# Mutating a minibinder against a PfkB carbohydrate kinase

The target is a carbohydrate kinase PfkB domain-containing protein from Alphaproteobacteria.

Target sequence: MNFQMHSMSASYGQVVGTGLVALDRIHVDEQEPLFEELGGSCGNVLISLAMLGRSVIPLLRLGTDRVGERLERDLRLAGADTKLVWLDEEIRTPVIVEMLDLASSDHSFSFVCPHSFERFGGFEPITLRELEPARPAVSSCAVFYADRVSAAICDAMEAAADGGAIVHFEPSSISDPDLFERALSAAHIFKYSADRLDPDVAERLRPEAFSIVTAGRFGLEVRHDGAAYRCEAIDAGVVKDTCGAGDMVTLGLIDAIIQAGVRGSEGLSLPIVLSGVKSGQRLAAANCAYIGARGLFRERGPQHARTILAAF

Starting binder: EPVEIRVFKKNGKKIILRFPKDVPLDRELLRRIGLTDEKIDELLENGNEVEFDEDDDDIRKMLEDAL

Predicted complex (target, then binder):
């Protein structure tokens, strides 16, 4: 095996992802210091994969504002290839403010209603304009991640599937039923919360695909080929913040798929999926001890996270 | 000023969303935040609180969808 074969294999281990990336602005006990870090479900998965040394290409539309420039920089400094992060003057980059009171364990979330108070932006999906230059990466990646839908995102999911990627679809709601059905039809992995989606939606999933139904402290089920496989939640011990727990499970799953060298849905197997979600559950449990969706990465670093994923 | 949604545990299990009592909330705003019609009915009938059987991660994901 020569160096050129390893370089070409890196593109087969590549993750392309699109969805919500936002700035988390966190206040603890209503006092300074305020701290900020990249967040959003897609952001948490992609930046964490990059920090773990995986080849990651975010496919995003962000604003030309200070926040959008910061999020692009955070992804790039983590090791992601940001060539498909588009900065757009017409977009205001999303910010999510979290207020924590450690004494009461209360959380507060705030956003500005776009109709009445225009202080923070909303999610803006890619369009065909951003997708066209992305098609080579989309068609050659090993994993395509999406947690939102648009016509262009569905086009990307379908192109990724045709190119032999594992398509990971992880919605938290149904915003457009027709686009949702397109996304579901393209998915090889459909991960969702039982608290937010009716499990009946998974009945239209492809027979060879996997669904992962999460239920918080009750763990998760992997469903495949008419059977269900329960993965009990791991006791986190002292819990400060469960935000990002689902993203850590997804991280473990995608990392395991890449580690196994999976290319194409034929290579995706139940043992790989079970191993990945279980490693992700260990990571999610460890992450809960820290504030923020990626608190474990912030406080202990990516090598510690890698050690947790590698444990059995 | 922003609409603040508080999430906390009561008796160690349910997460409660609490809205300011003096803020005029309507059904369309509450739907965009991510509440179901059943939860909106509960909120409007019982004052400013609704119980959920969801953890902080699920509530965060619901709010992310409102963006």
């Amino acid at each position: 095996m020569n160096f050129q074969m390893h370089s070409m294999s890196a593109s087969y281990g590549q993750v392309v992802g699109t969805g919500l990336v936002a700035l988390d602005r966190i206040h603890v006990d209503e006092q300074e210091p305020l701290f900020e870090e990249l967040g959003g479900s897609c952001g948490n998965v992609l930046i964490s994969l990059a920090m773990l040394g995986r080849s990651v290409i975010p496919l995003l539309r962000l604003g030309t504002d200070r926040v959008g420039e910061r999020l692009e920089r955070d992804l790039r400094l983590a090791g992601a290839d940001t060539k498909l992060v588009w900065l757009d003057e017409e977009i205001r980059t999303p910010v999510i403010v979290e207020m924590l009171d450690l004494a009461s364990s209360d959380h507060s979330f705030s956003f500005v209603c776009p109709h009445s108070f225009e202080r923070f932006g909303g999610f803006e999906p890619i369009t065909l304009r951003e997708l066209e230059p992305a098609r080579p990466a989309v068609s050659s990646c090993a994993v395509f991640y999406a947690d939102r839908v648009s016509a262009a995102i569905c086009d990307a999911m379908e192109a990724a599937a045709d190119g032999g990627a594992i398509v990971h679809f992880e919605p938290s709601s149904i915003s457009d039923p027709d686009l949702f059905e397109r996304a579901l039809s393209a998915a090889h992995i459909f991960k969702y919360s039982a608290d937010r989606l009716d499990p009946d939606v998974a009945e239209r999933l492809r027979p060879e695909a996997f669904s992962i139904v999460t239920a918080g402290r009750f763990g998760l089920e992997v469903r495949h080929d008419g059977a269900a496989y329960r993965c009990e939640a791991i006791d986190a011990g002292v819990v400060k913040d469960t935000c990002g727990a689902g993203d850590m499970v997804t991280l473990g799953l995608i990392d395991a798929i890449i580690q196994a060298g999976v290319r194409g849905s034929e290579g995706l197997s139940l043992p790989i999926v079970l191993s990945g979600v279980k490693s992700g559950q260990r990571l999610a449990a460890a992450n809960c001890a820290y504030i923020g969706a990626r608190g474990l990465f912030r406080e202990r670093g990516p090598q510690h996270a890698r050690t947790i994923l590698a444990a059995f | 000023e922003p609409v603040e949604i508080r999430v906390f545990k009561k008796n160690g299990k349910k997460i409660i969303l609490r809205f300011p009592k003096d803020v005029p909330l309507d059904r369309e705003l509450l739907r965009r935040i991510g509440l179901t019609d059943e939860k909106i009915d509960e909120l409007l009938e019982n004052g400013n609180e609704v119980e959920f059987d969801e953890d902080d991660d699920d509530i965060r994901k619901m709010l992310e969808d409102a963006l």

Every structure and binding outcome here is computed, not measured.

## Asp57Gln, Asp58Thr, Leu63Ile, Asp65Trp

Problem: Would this variant bind less well than the starting design?

Solution: Yes, it is predicted to bind far less well, with no reliable placement on the target. Originally, binder Asp57 hydrogen-bonds to the backbone of target Gly244 and Gly246, Asp58 to target Ser193, and Asp65 forms a salt bridge with target Arg148. Removing these carboxylates plausibly matters more than reshaping Leu63 beside target Phe109.

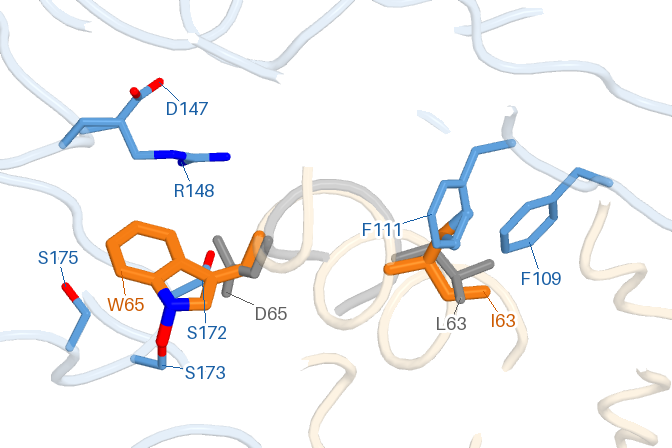
Asp65Trp and Leu63Ile with target Phe109, Arg148 and Ser172; old side chains are gray, new ones orange and target residues blue. These views use one predicted model apiece and draw its polar contacts as dashes; a bond that most other predictions lack is treated as absent in the text.

## Val3Pro, Leu17Phe, Arg18Tyr

Problem: True or false: these mutations would cost some binding.

Solution: Probably true; predicted binding appears to fall, and the binder's position becomes uncertain. Binder Val3 only grazes target Phe111, while Leu17 and Arg18 make no lasting contact, so contacts explain little. Proline may disrupt the binder's first strand.

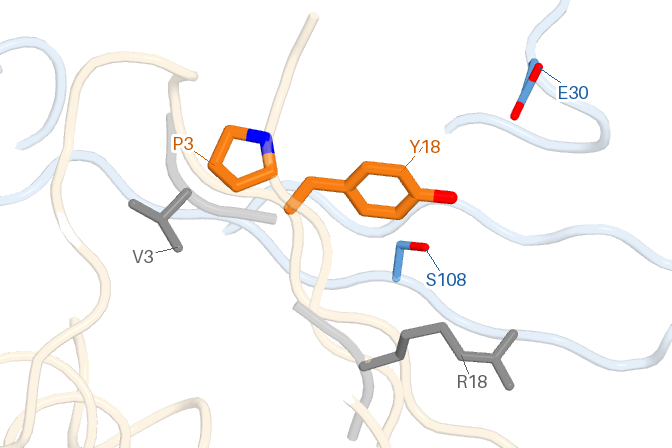
Arg18Tyr and Val3Pro, overlaid on the earlier pose, with target Glu30 and Ser108.

## Phe8Asn, Arg60Pro, Glu64Arg

Problem: What verdict would you give this variant?

Solution: Unfavourable; predicted binding drops sharply, and no dependable complex emerges. Beforehand, binder Arg60 forms salt bridges with target Asp24 and Glu98, Phe8 touches target Asp106, and Glu64 meets target Leu20 and Arg148. Proline removes Arg60's charge and may distort the binder's third helix, though all three mutations could contribute.

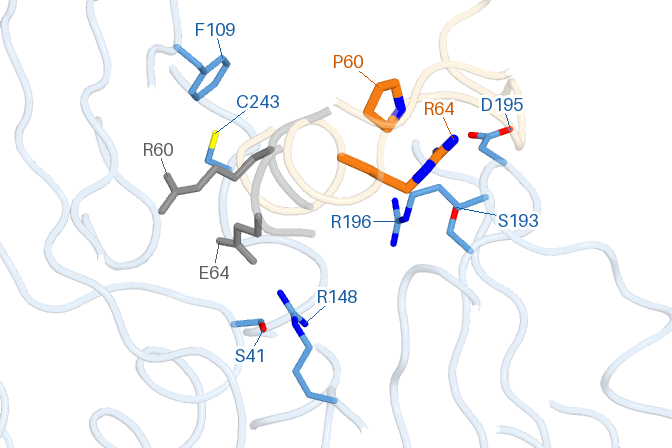
Arg60Pro and Glu64Arg, overlaid on the earlier pose, with target Phe109, Arg148 and Cys243.

## Asp56Ile, Arg60Leu, Leu63Glu

Problem: Would these be considered affinity-maturing mutations?

Solution: No, predicted affinity erodes severely, leaving no convincing pose. Leucine cannot replace binder Arg60's salt bridges, and glutamate puts a charge where Leu63 rests against target Phe109. Either could hurt, obscuring the effect of replacing Asp56 beside target Asp241 and Thr242.

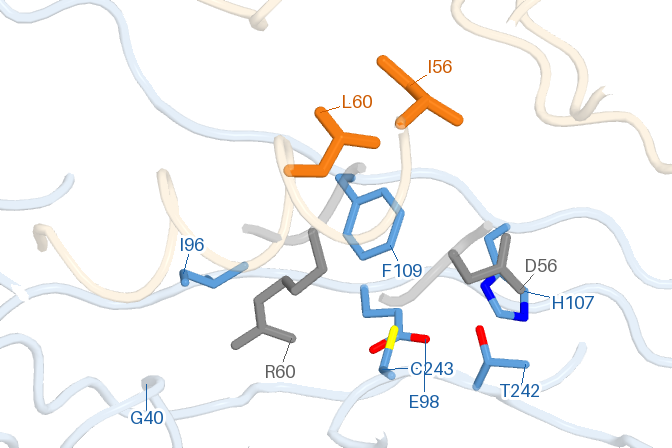
Arg60Leu and Asp56Ile, overlaid on the earlier pose, with target Glu98, Phe109 and Thr242.

## Asp53Glu, Glu54Asp, Arg60Ala, Leu67Gln

Problem: Is this combination likely to harm binding?

Solution: Yes, it is predicted to be very harmful, with no trustworthy placement. The two acidic swaps preserve charge, but binder Arg60 again loses its charged group. Glutamine also seems a poor substitute for Leu67, which nestles against the target's hydrophobic Leu20 and Ile96.

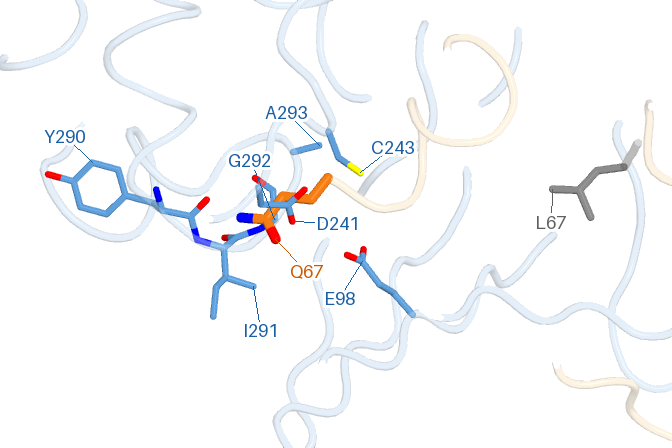
Leu67Gln, overlaid on the earlier pose, with target Glu98, Cys243 and Tyr290.

## Pro2Phe, Arg60Gln, Leu63Pro

Problem: Would this variant bind less well than the best design so far?

Solution: Yes, far less well by prediction, and its pose is unresolved. Binder Pro2 originally touches target Val112, and Leu63 target Phe109. Plausible causes include a proline inside the helix and a neutral glutamine replacing Arg60 opposite two target acids.

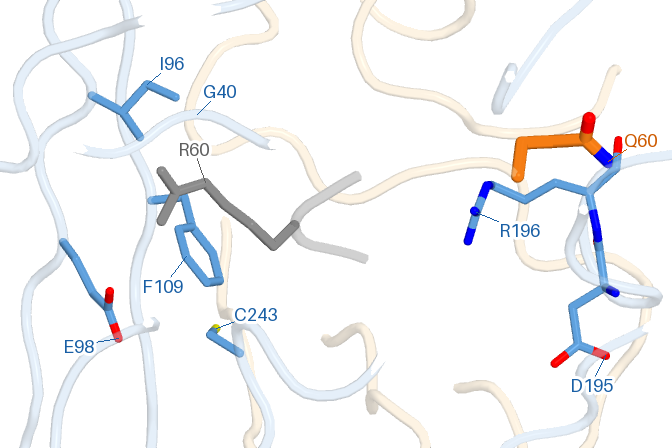
Arg60Gln, overlaid on the earlier pose, with target Ile96, Glu98 and Phe109.

## Glu1Ser

Problem: True or false: Glu1Ser would cost some binding.

Solution: True; the predicted loss is large, and the binder cannot be placed reliably. Its Glu1 only brushes target Phe117, so the contacts do not explain this result. The starting design remains the best so far.

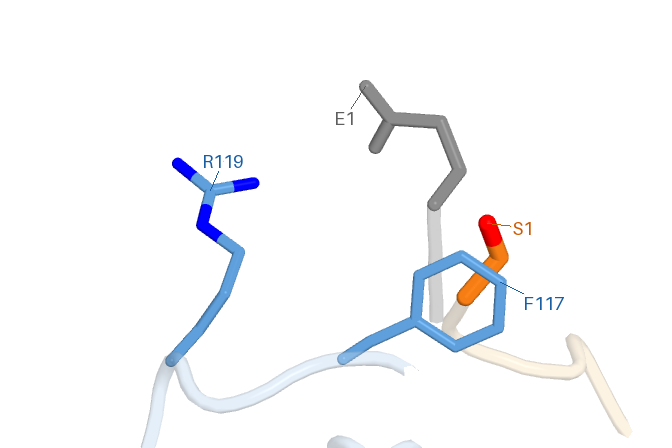
Glu1Ser, overlaid on the earlier pose, with target Phe117 and Arg119.

## Ile16Thr, Leu17Phe, Leu63Ala

Problem: What verdict would you give these mutations?

Solution: Favourable; predicted binding rises greatly, and all three are carried forward. The binder shifts, bringing two previously unengaged positions into the interface. Its Thr16 pairs backbone to backbone with target His107 and Phe109 and touches target Ser108, while Phe17 lies against target Phe109 and Phe111. Ala63 keeps Leu63's contact with target Phe109, although Arg60 leaves target Ile96.

Threonine suits strands, phenylalanine suits an aromatic patch, and the smaller alanine may make room for the shift. Their individual shares are unknown.

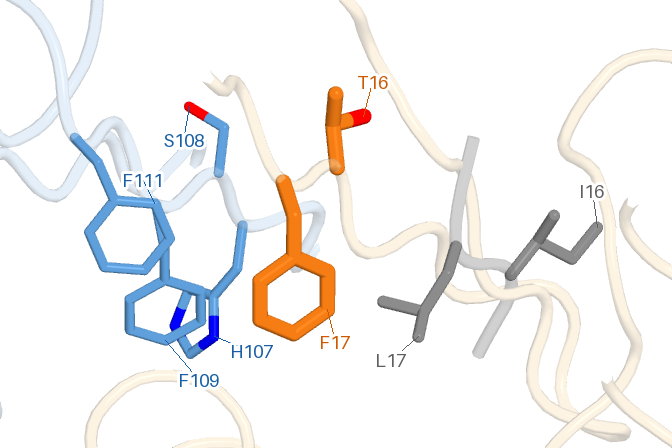
Ile16Thr and Leu17Phe with target His107, Ser108, Phe109 and Phe111, the old binder overlaid on the new pose.

## Asp56Phe

Problem: Would Asp56Phe be considered an affinity-maturing mutation?

Solution: Yes, predicted affinity improves, and it is carried forward. Binder Asp56 makes a backbone hydrogen bond with target Thr242 but sits near the like-charged target Asp241. Phe56 has no persistent contact. Elsewhere, binder Ile59 gains target His107 and Phe109, while Phe17 loses target Phe111. The benefit may come from reduced repulsion or from this repacking.

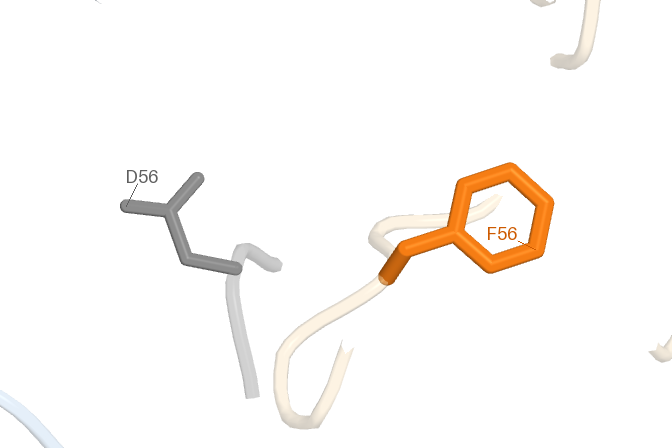
Asp56Phe, the old binder overlaid on the new pose, with no target residue near enough to draw.

## Lys21Ala

Problem: Is Lys21Ala likely to harm binding?

Solution: No, it is predicted to be neutral and is not kept. Neither side chain steadily engages the target from this binder loop, which probably explains the tolerance.

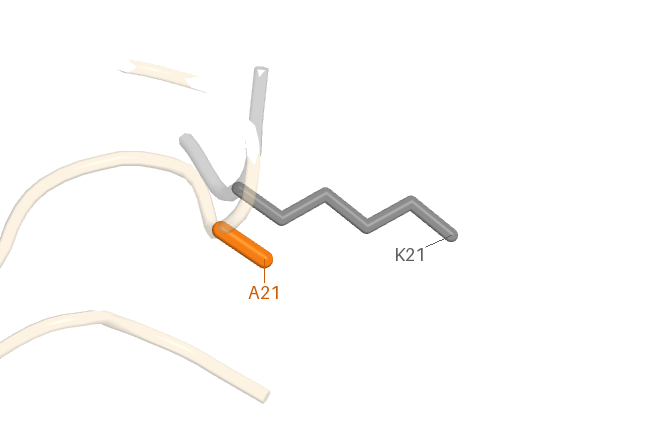
Lys21Ala, with no target residue near enough to draw.

## Lys13Arg

Problem: Would the Lys13Arg variant bind less well than the best design so far?

Solution: No, it is expected to bind about as well and is not adopted. Binder Lys13 rests against target Ser105, whereas arginine skims target Ser105 and Asp106. Binder Arg60 loses a hydrogen bond to target Ile96's backbone, apparently at little cost.

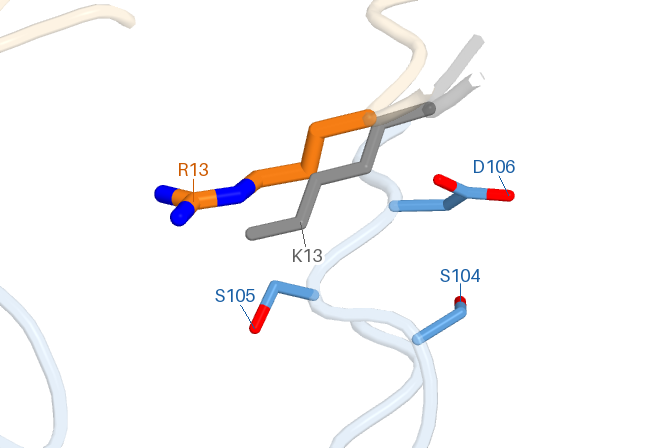
Lys13Arg with target Ser104, Ser105 and Asp106.

## Val23Ile, Arg32Leu, Glu64Arg

Problem: True or false: this combination would cost some binding.

Solution: True; predicted binding falls steeply, with no credible pose. Beforehand, binder Val23 grazes target Arg119, and Arg32 contacts target Ser173 and Arg196. Binder Glu64 hydrogen-bonds to target Ser41's backbone and fits against target Leu20 and Gly40. Arginine may fit poorly there despite the target's nearby acidic Asp24, but its effect is not isolated.

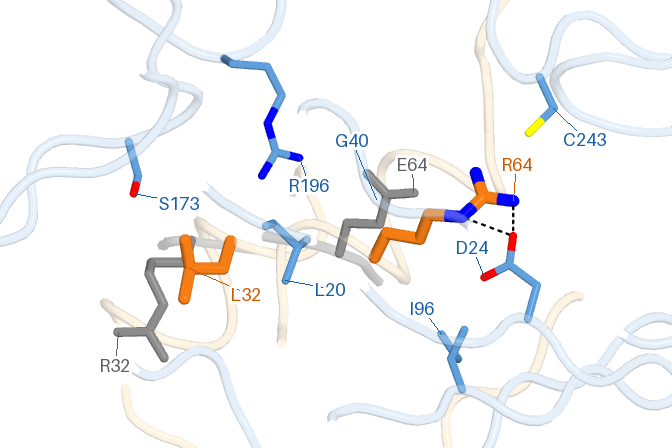
Glu64Arg and Arg32Leu with target Leu20, Asp24, Gly40, Ser173 and Arg196.

## Phe8Tyr, Ile33Met, Phe56Asp, Asp58Ser

Problem: What verdict would you give this combination?

Solution: Favourable; predicted binding goes up, and all four are kept. Binder Ser58 hydrogen-bonds to target Asp195, where Asp58 has no stable contact; a neutral hydroxyl plausibly suits that acid better. The restored Asp56 regains target Thr242, and Asp57 adds contacts with target Thr242, Cys243 and Gly244. Position 8 stays unengaged, and Met33 retains Ile33's backbone hydrogen bond to target Arg196.

Asp56 again lies near target Asp241, so any repulsion seems tolerable in this setting.

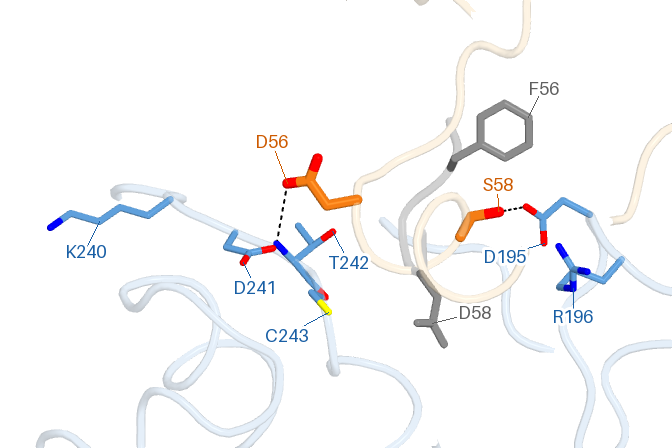
Phe56Asp and Asp58Ser with target Asp195, Asp241 and Thr242, the old binder overlaid on the new pose.

## Met62Ile

Problem: Would Met62Ile be considered an affinity-maturing mutation?

Solution: No, it erodes predicted affinity and is dropped. Both residues make only glancing contact with target Arg196, so contacts offer no clear explanation. Beta-branched isoleucine may suit the binder's helix less well.

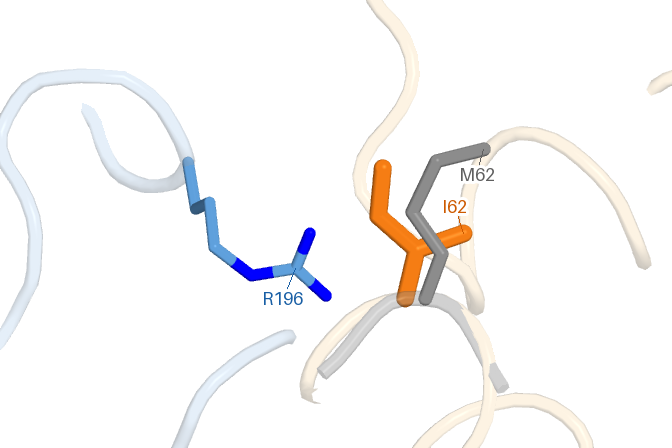
Met62Ile with target Arg196.

## Asn11Asp, Lys13Arg, Phe17Met, Asp57Glu

Problem: Are these mutations likely to harm binding?

Solution: Yes, the predicted harm is large, and none is kept. Binder Met17 scarcely reaches target Phe109, which Phe17 presses against. Glu57 retains target Thr242, Ala245 and Gly246 but loses Asp57's contacts with target Cys243 and Gly244, suggesting that it is too long for this site. These two are the likelier causes, since position 11 stays unengaged and Lys13Arg alone is neutral in an earlier variant.

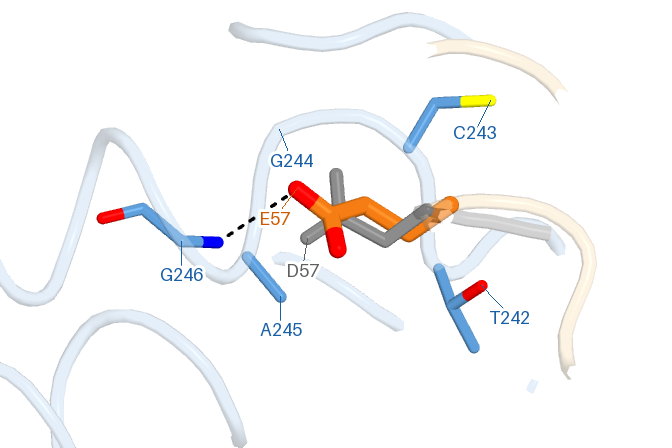
Asp57Glu with target Thr242 through Gly246.

## What the target wants from a binder

The best design overall carries Phe8Tyr, Ile16Thr, Leu17Phe, Ile33Met, Asp58Ser and Leu63Ala. It is predicted to bind far better than the start, with a confidently modelled interface.

Final binder: EPVEIRVYKKNGKKITFRFPKDVPLDRELLRRMGLTDEKIDELLENGNEVEFDEDDDSIRKMAEDAL

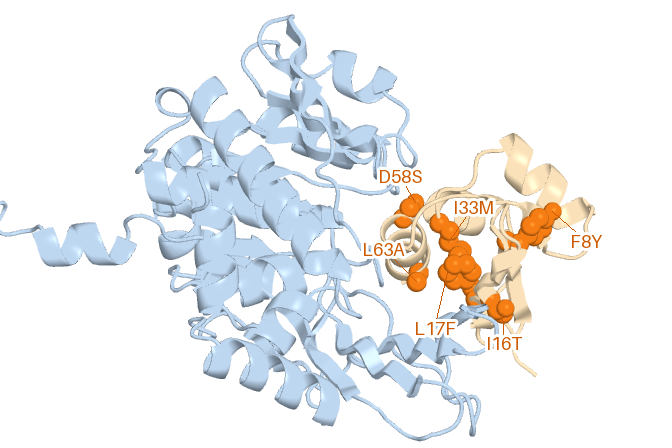
The final complex, with the target pale blue, the binder pale orange and side chains that differ from the start as orange spheres.

The predictions favour a binder strand, residues 14 to 18, paired with the backbone of target His107, Phe109 and Phe111. It works best with strand-friendly Thr16, aromatic Phe17 and small Ala63 together.

Along the binder's third helix, they favour a short carboxylate at 57 for target Gly244 and Gly246, and a small hydroxyl at 58 for target Asp195. Charges are complementary: Arg60 meets target Asp24 and Glu98, Lys61 target Asp247, and Asp65 target Arg148 and Arg196. Just beyond, hydrophobic Leu67 covers target Leu20 and Ile96.

Mostly on the evidence of combined mutations, the predictions discourage replacing binder Arg60, lengthening Asp57, reversing Glu64's charge, or putting proline in this helix. Single mutations also argue against Met62Ile and Glu1Ser.